The surface that the nanobody covered on 3-hydroxybutyryl-CoA dehydratase from Bacteroidota centered on an exposed β-strand, with hydrophobic side chains and loops on either side. All structures and binding outcomes described here were computed, and none was measured.

Target sequence: MEFINLKTPLNTNDFEVGQKFLFGPISLSEQEIIEFAKINDPLPFHIDTNVAQKSVFKSLVASGSQLFTVFYKNQVIPIIGHTIIAGLEINNWKFLLPVFPNQPYIPSLTITYIKFNTIKKHAAVKWFYEFKSAKYELVQSLEITSLHKIS

Starting nanobody (VHH): QVQLVESGGGLAQAGGSLRLSCAASGRTFSNLNMAWFRQPPGKEREFVAAGFNPDNFTYYADSVKGRFTISRDNAKNTVYLQMNSLKPEDTAVYYCAAFRGFISENSGGVDYWGQGTQVTVSS

This is the structural model for those sequences.
Amino acid sequence: MEFINLKTPLNTNDFEVGQKFLFGPISLSEQEIIEFAKINDPLPFHIDTNVAQKSVFKSLVASGSQLFTVFYKNQVIPIIGHTIIAGLEINNWKFLLPVFPNQPYIPSLTITYIKFNTIKKHAAVKWFYEFKSAKYELVQSLEITSLHKIS
Amino acid sequence: QVQLVESGGGLAQAGGSLRLSCAASGRTFSNLNMAWFRQPPGKEREFVAAGFNPDNFTYYADSVKGRFTISRDNAKNTVYLQMNSLKPEDTAVYYCAAFRGFISENSGGVDYWGQGTQVTVSS
């Protein structure tokens, strides 16, 4: 396989507090937004473009969780998923600006806390997620703590 | 396999400009994202700039934002670092890097490194 997914896997022993990971932008189509919302969050302003245009958003907007869910599935799991034992908690999910169709949103991921347990061979790691607009304004943030195996 | 060769380093005066080039060989340049790192004398290698293909989104370290510009020319398989308003603190060996998917500011995620080019800025 040529270049897609030719990536050295990240190793839990190499994680450092303050380490920041930069990613390319993510965009959601209108169809992706509507289909996700019909299953997961069927509010009218996520599904019906006419209703959404009359809402405070003046446009179709993505469900709050969709941007993270797409990023986690497509970008995060392939890099660190093999180390994950369990999710422990999600904290401080902030929805600061709307997510509009066909606009780029720029994710970054920072390690803010690690507690290693060398006897049990795992680490609790807190991951800080940020999503910014093309103008680099903060759109969403959240913290996820997960348990990672060592080796 | 990708090889990266930097050029354009040298001596510059404070306030001056320099343009670094990084020529990539290999058949897959257009699918790679590119970054610049630097190693100042006696210090660890540090992040300078990254550019994501194909959207041309860029990231800059705070210390160079507004002064440096990363760009690329896919027809020439070359990435550039335009360095303006140079300071003595910009003195370092500059490394070109290629990566896929993500990059870490501490060089995690780099798939290919160049061998480096020296930039020296005098007052």

Residues were numbered sequentially along each chain, not by an antibody scheme. Each design was made from the baseline, the best design up to that point.

The N31V+F52Y+I103M design was compared with the starting baseline, and its predicted binding was judged far worse. In the baseline, CDR2 residue F52 lay against target L22, F23 and G24, CDR3 residue I103 paired its backbone with target L22, and CDR1 residue N31 had no stable partner. The variant could not be placed reliably, so the cause remained unclear.

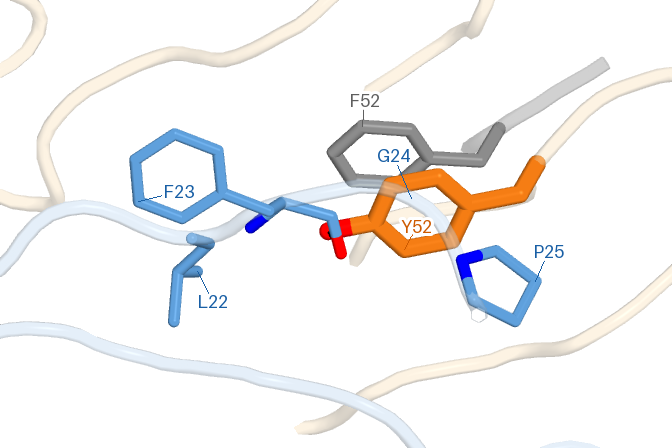
F52Y beside target L22, F23, G24 and P25, with the old side chain gray, the new one orange and target residues blue. Throughout, dashed lines are the polar contacts of just the one model drawn; only those that persist from model to model count as bonds in the text.

Predicted affinity after T28G+F57R+F102V stood far below that of the baseline. Binder T28 had touched target F3, binder F57 had covered target P25, P104, I106 and A134, and binder F102 had nestled among target K7, L10, F21, F23 and I79. No dependable complex emerged, although stripping aromatic rings from largely hydrophobic patches was a plausible cause.

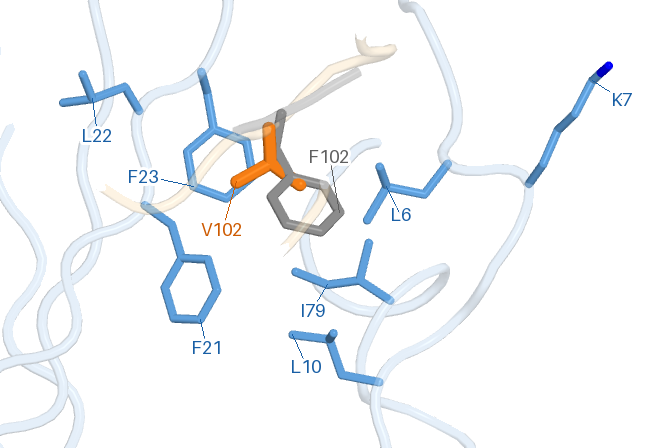
F102V among target L10, F21, F23 and I79.

Following F57W+I103D, modelled binding was greatly reduced. The edits enlarged the ring facing target P25 and put a charge where isoleucine had rested on target L22. Either could have been costly, but the variant's position was too uncertain to tell.

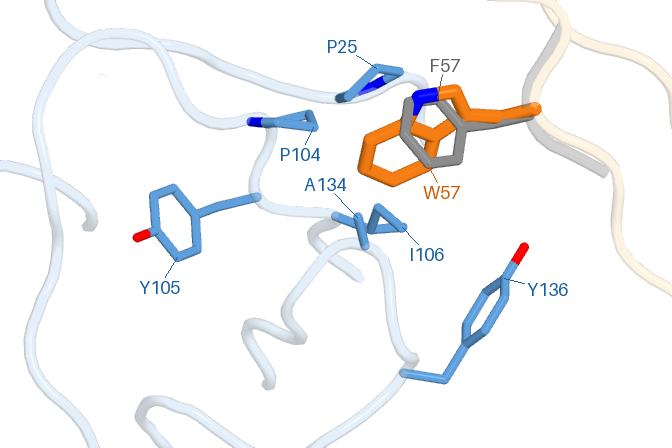
F57W near target P25, P104 and I106, with the variant overlaid on the earlier pose.

The F57Y+S107G+G108L design was predicted to perform better than the baseline and replaced it. Binder Y57 kept a ring against target P25 and I106 and added a hydrogen bond to target Y136. In CDR3, L108 reached target L10, which glycine had not, while position 107 still lacked a steady contact. These gains apparently outweighed the loss of backbone hydrogen bonds from binder R100 and G109 to target K7.

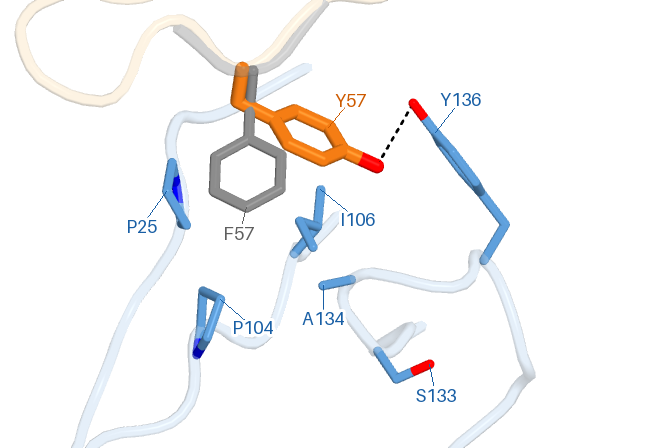
F57Y beside target P25, I106 and Y136.

Relative to the baseline, S104N+N106P+L108I seemed in the model to strongly disfavor complex formation. Binder S104 had rested on target F21 and binder L108 on target L10, while binder N106 had only grazed target E16 and Q19. Proline may have distorted CDR3, but no trustworthy structure was available to show this.

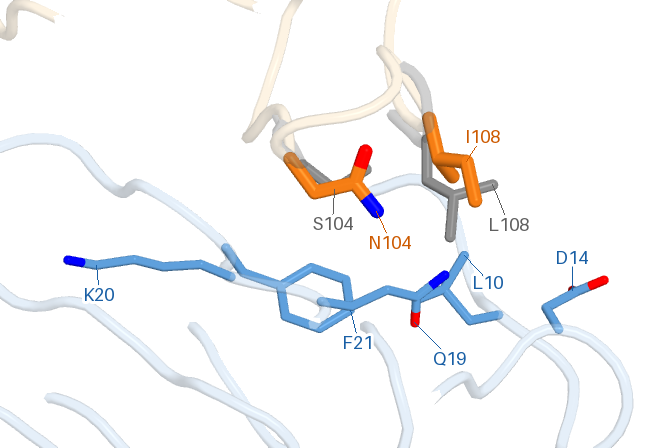
L108I and S104N near target L10, Q19 and F21.

The R27N+F52N+G101S design was assessed against the baseline, and its predicted binding was far worse. Binder R27 in CDR1 had lacked a steady partner, and G101 in CDR3 had only skimmed the target around K7 and F23. Losing the binder's F52 ring over target L22 to G24 was one possible cause, though the new contacts could not be resolved.

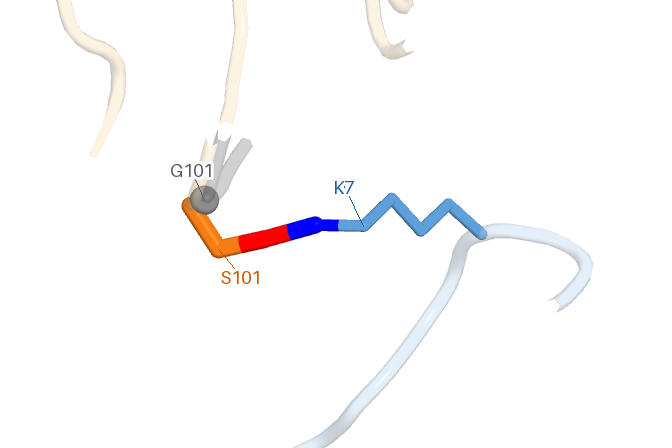
G101S beside target K7.

Computed affinity after I103V+E105T stood far above that of the baseline, and both edits were kept. Binder V103 preserved the packing and backbone pairing with target L22. Binder T105 retained the pairing with target K20 and added another hydrogen bond to that backbone, while binder S104 gained packing and a hydrogen bond with target Q19. Valine and threonine suit extended strands, so together they may have settled CDR3 along the target strand.

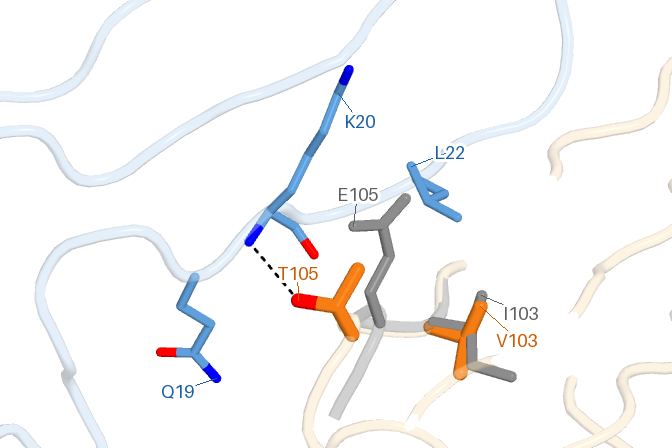
I103V and E105T along target Q19, K20 and L22.

Following T58W+S104I, predicted binding was reduced. Binder I104 still lay against target Q19 and F21 but lacked serine's hydrogen bond to Q19, and binder F102 and L108 both lost contact with target L10. A backbone hydrogen bond from W58 in CDR2 to target Y136 apparently did not compensate.

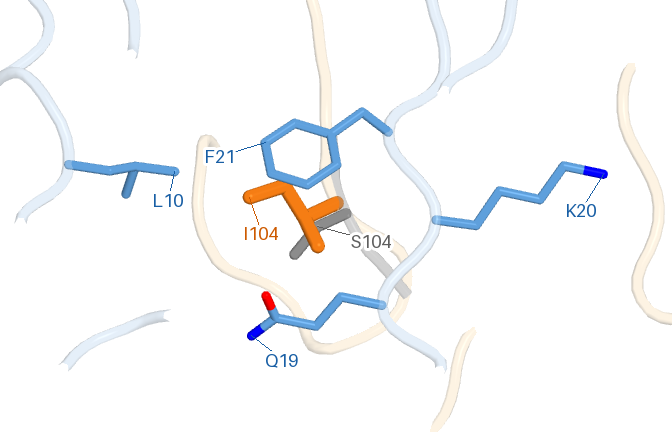
S104I near target L10, Q19 and F21.

The F102M+T105Y+L108I design was predicted to perform far worse than the baseline. Binder M102 kept the ring's partners, and binder I108 touched target D14 as well as L10. Binder Y105, however, lost threonine's extra hydrogen bond to target K20, and binder S104 and N106 drew away from target Q19. These losses, or a looser fit of flexible methionine, may have been responsible.

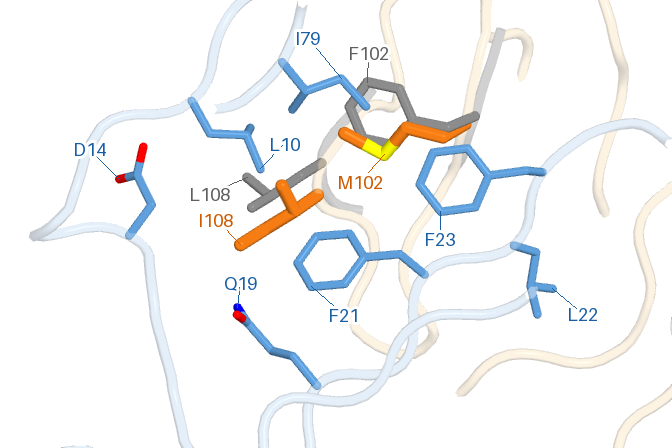
F102M and L108I among target L10, D14, F21, F23 and I79.

Relative to the baseline, T58E+S104L was predicted to strongly disfavor complex formation. Binder E58, like threonine, scarcely reached target Y136. Binder L104 gave up the hydrogen bond to target Q19 and touched target L10, which binder F102 and L108 no longer did. This again suggested that a small polar residue suited position 104.

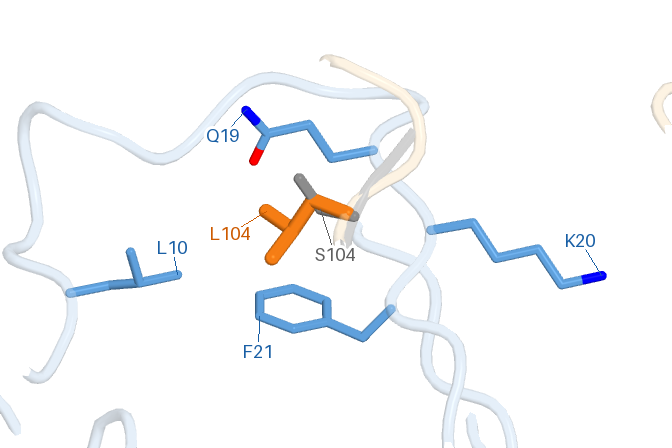
S104L near target L10, Q19 and F21.

When F52M+Y59H+T105D was set against the baseline, its computed binding was judged far worse. Binder M52 no longer reached target G24. Also in CDR2, H59 kept contact with target L22 but lost tyrosine's packing against target I106 and its hydrogen bond to the target F23 backbone. Binder D105 lacked the extra bond to target K20, and the bond from binder S104 to target Q19 vanished, so the damage probably spanned both loops.

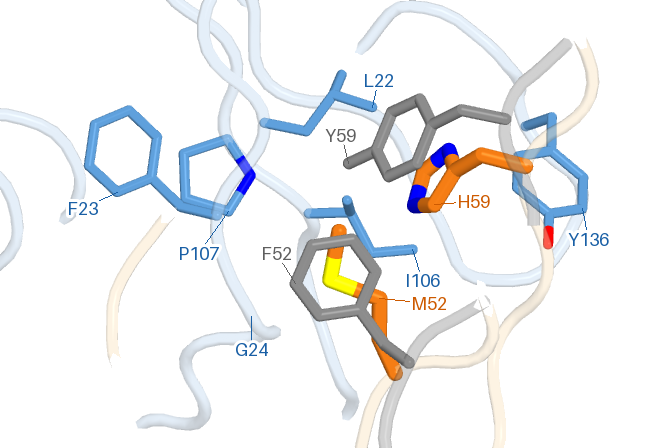
F52M and Y59H beside target L22, F23, G24 and I106.

Expected affinity after Y57V+T105R stood far below that of the baseline. The smaller binder V57 still met target P25, P104 and I106 but not A134 or Y136. Binder R105 lost the backbone pairing with target K20, and the hydrogen bonds from binder Y59 and S104 to target F23 and Q19 also disappeared, suggesting a loosened hold on the strand.

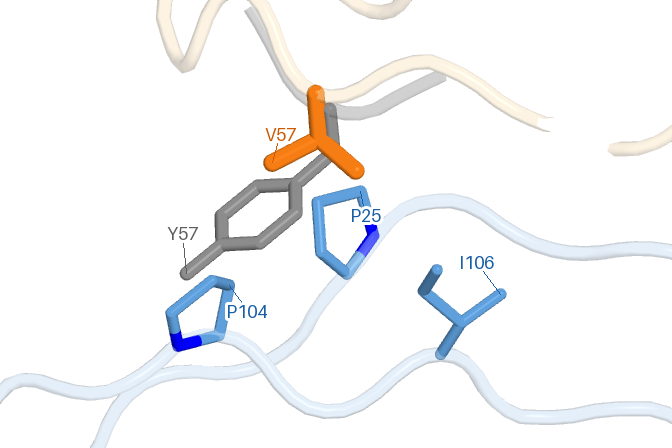
Y57V near target P25, P104 and I106, with the old binder overlaid on the new pose.

Following P54R+T58P+N106R, predicted binding was enhanced, and this design became the baseline. Binder R106 traded a hydrogen bond to target Q19 for a salt bridge with target E16 while still lying against Q19. Binder P58 packed against target Y136 and formed a backbone hydrogen bond to it, whereas position 54 in CDR2 remained without a steady partner. Either the charge pairing or the added packing could have supplied the gain.

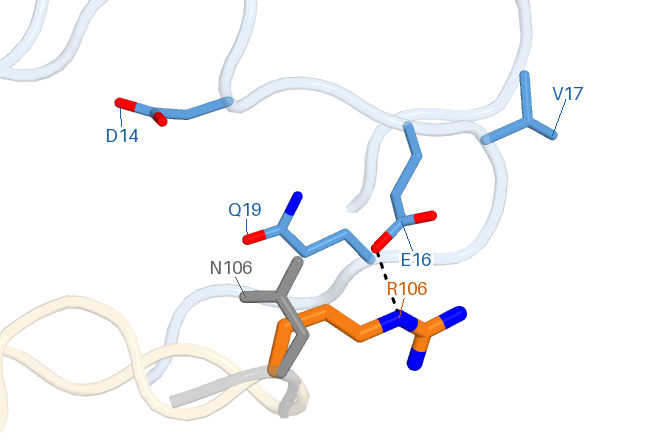
N106R near target D14, E16 and Q19.

In the model, F102L+T105L performed far worse than the baseline. Binder L102 touched the same residues as phenylalanine, so its contacts offered no explanation. Binder L105 kept the backbone pairing with target K20 but had no hydroxyl for the additional hydrogen bond, and binder S104 again lost its bond to target Q19.

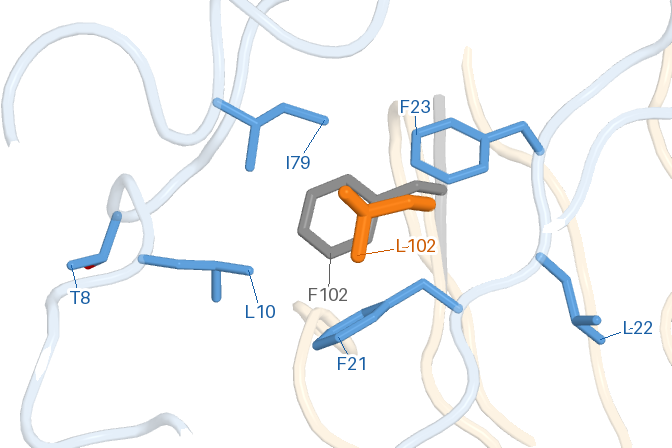
F102L among target L10, F21, F23 and I79.

Relative to the baseline, N31I+F52L+Y59L seemed to disfavor the modelled complex. Binder I31 lost asparagine's hydrogen bond to target E2, and binder L52 shifted from target L22 toward P25. Binder L59 touched target L22 and Y136 but gave up packing with target F23 and I106 and hydrogen bonds to the target backbone at F23 and P107. The lost polar contacts probably contributed.

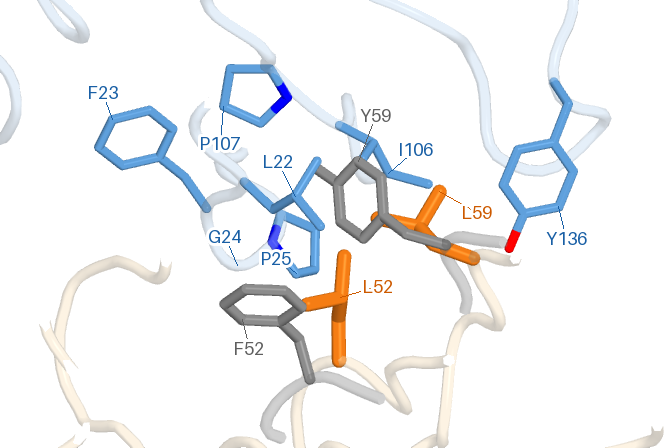
Y59L and F52L beside target L22, F23, I106 and P107.

The best design overall carried P54R+F57Y+T58P+I103V+E105T+N106R+S107G+G108L. Its interface was modelled with confidence, and its predicted binding was far better than that of the starting nanobody.

Final sequence: QVQLVESGGGLAQAGGSLRLSCAASGRTFSNLNMAWFRQPPGKEREFVAAGFNRDNYPYYADSVKGRFTISRDNAKNTVYLQMNSLKPEDTAVYYCAAFRGFVSTRGLGVDYWGQGTQVTVSS

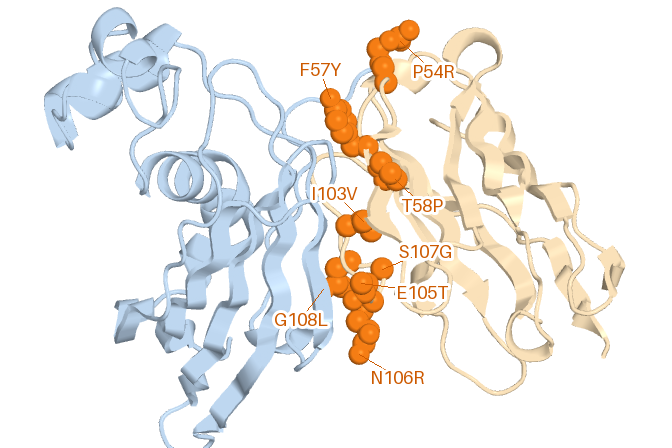
The final complex, with the target pale blue, the binder pale orange and side chains that differ from the start as orange spheres.

The predictions favored a CDR3 that paired with the target strand at K20 and L22, using a compact hydrophobic residue at binder position 103, serine at 104 to bond target Q19, and threonine at 105 to bond the target backbone. Around this segment, they favored binder F102 among target L10, F21, F23 and I79, binder R106 near the acidic target E16, and binder L108 on target L10. In CDR2, they favored aromatic rings at 52, 57 and 59, with Y59 also bonding the target backbone, and proline at 58 beside target Y136.

Because edits always came in groups, these preferences were inferences rather than isolated effects. The predictions disfavored designs that replaced the binder's interface rings with non-aromatic side chains, put a charge at 103 or a bulky hydrophobic residue at 104, or exchanged T105 for a larger or charged residue.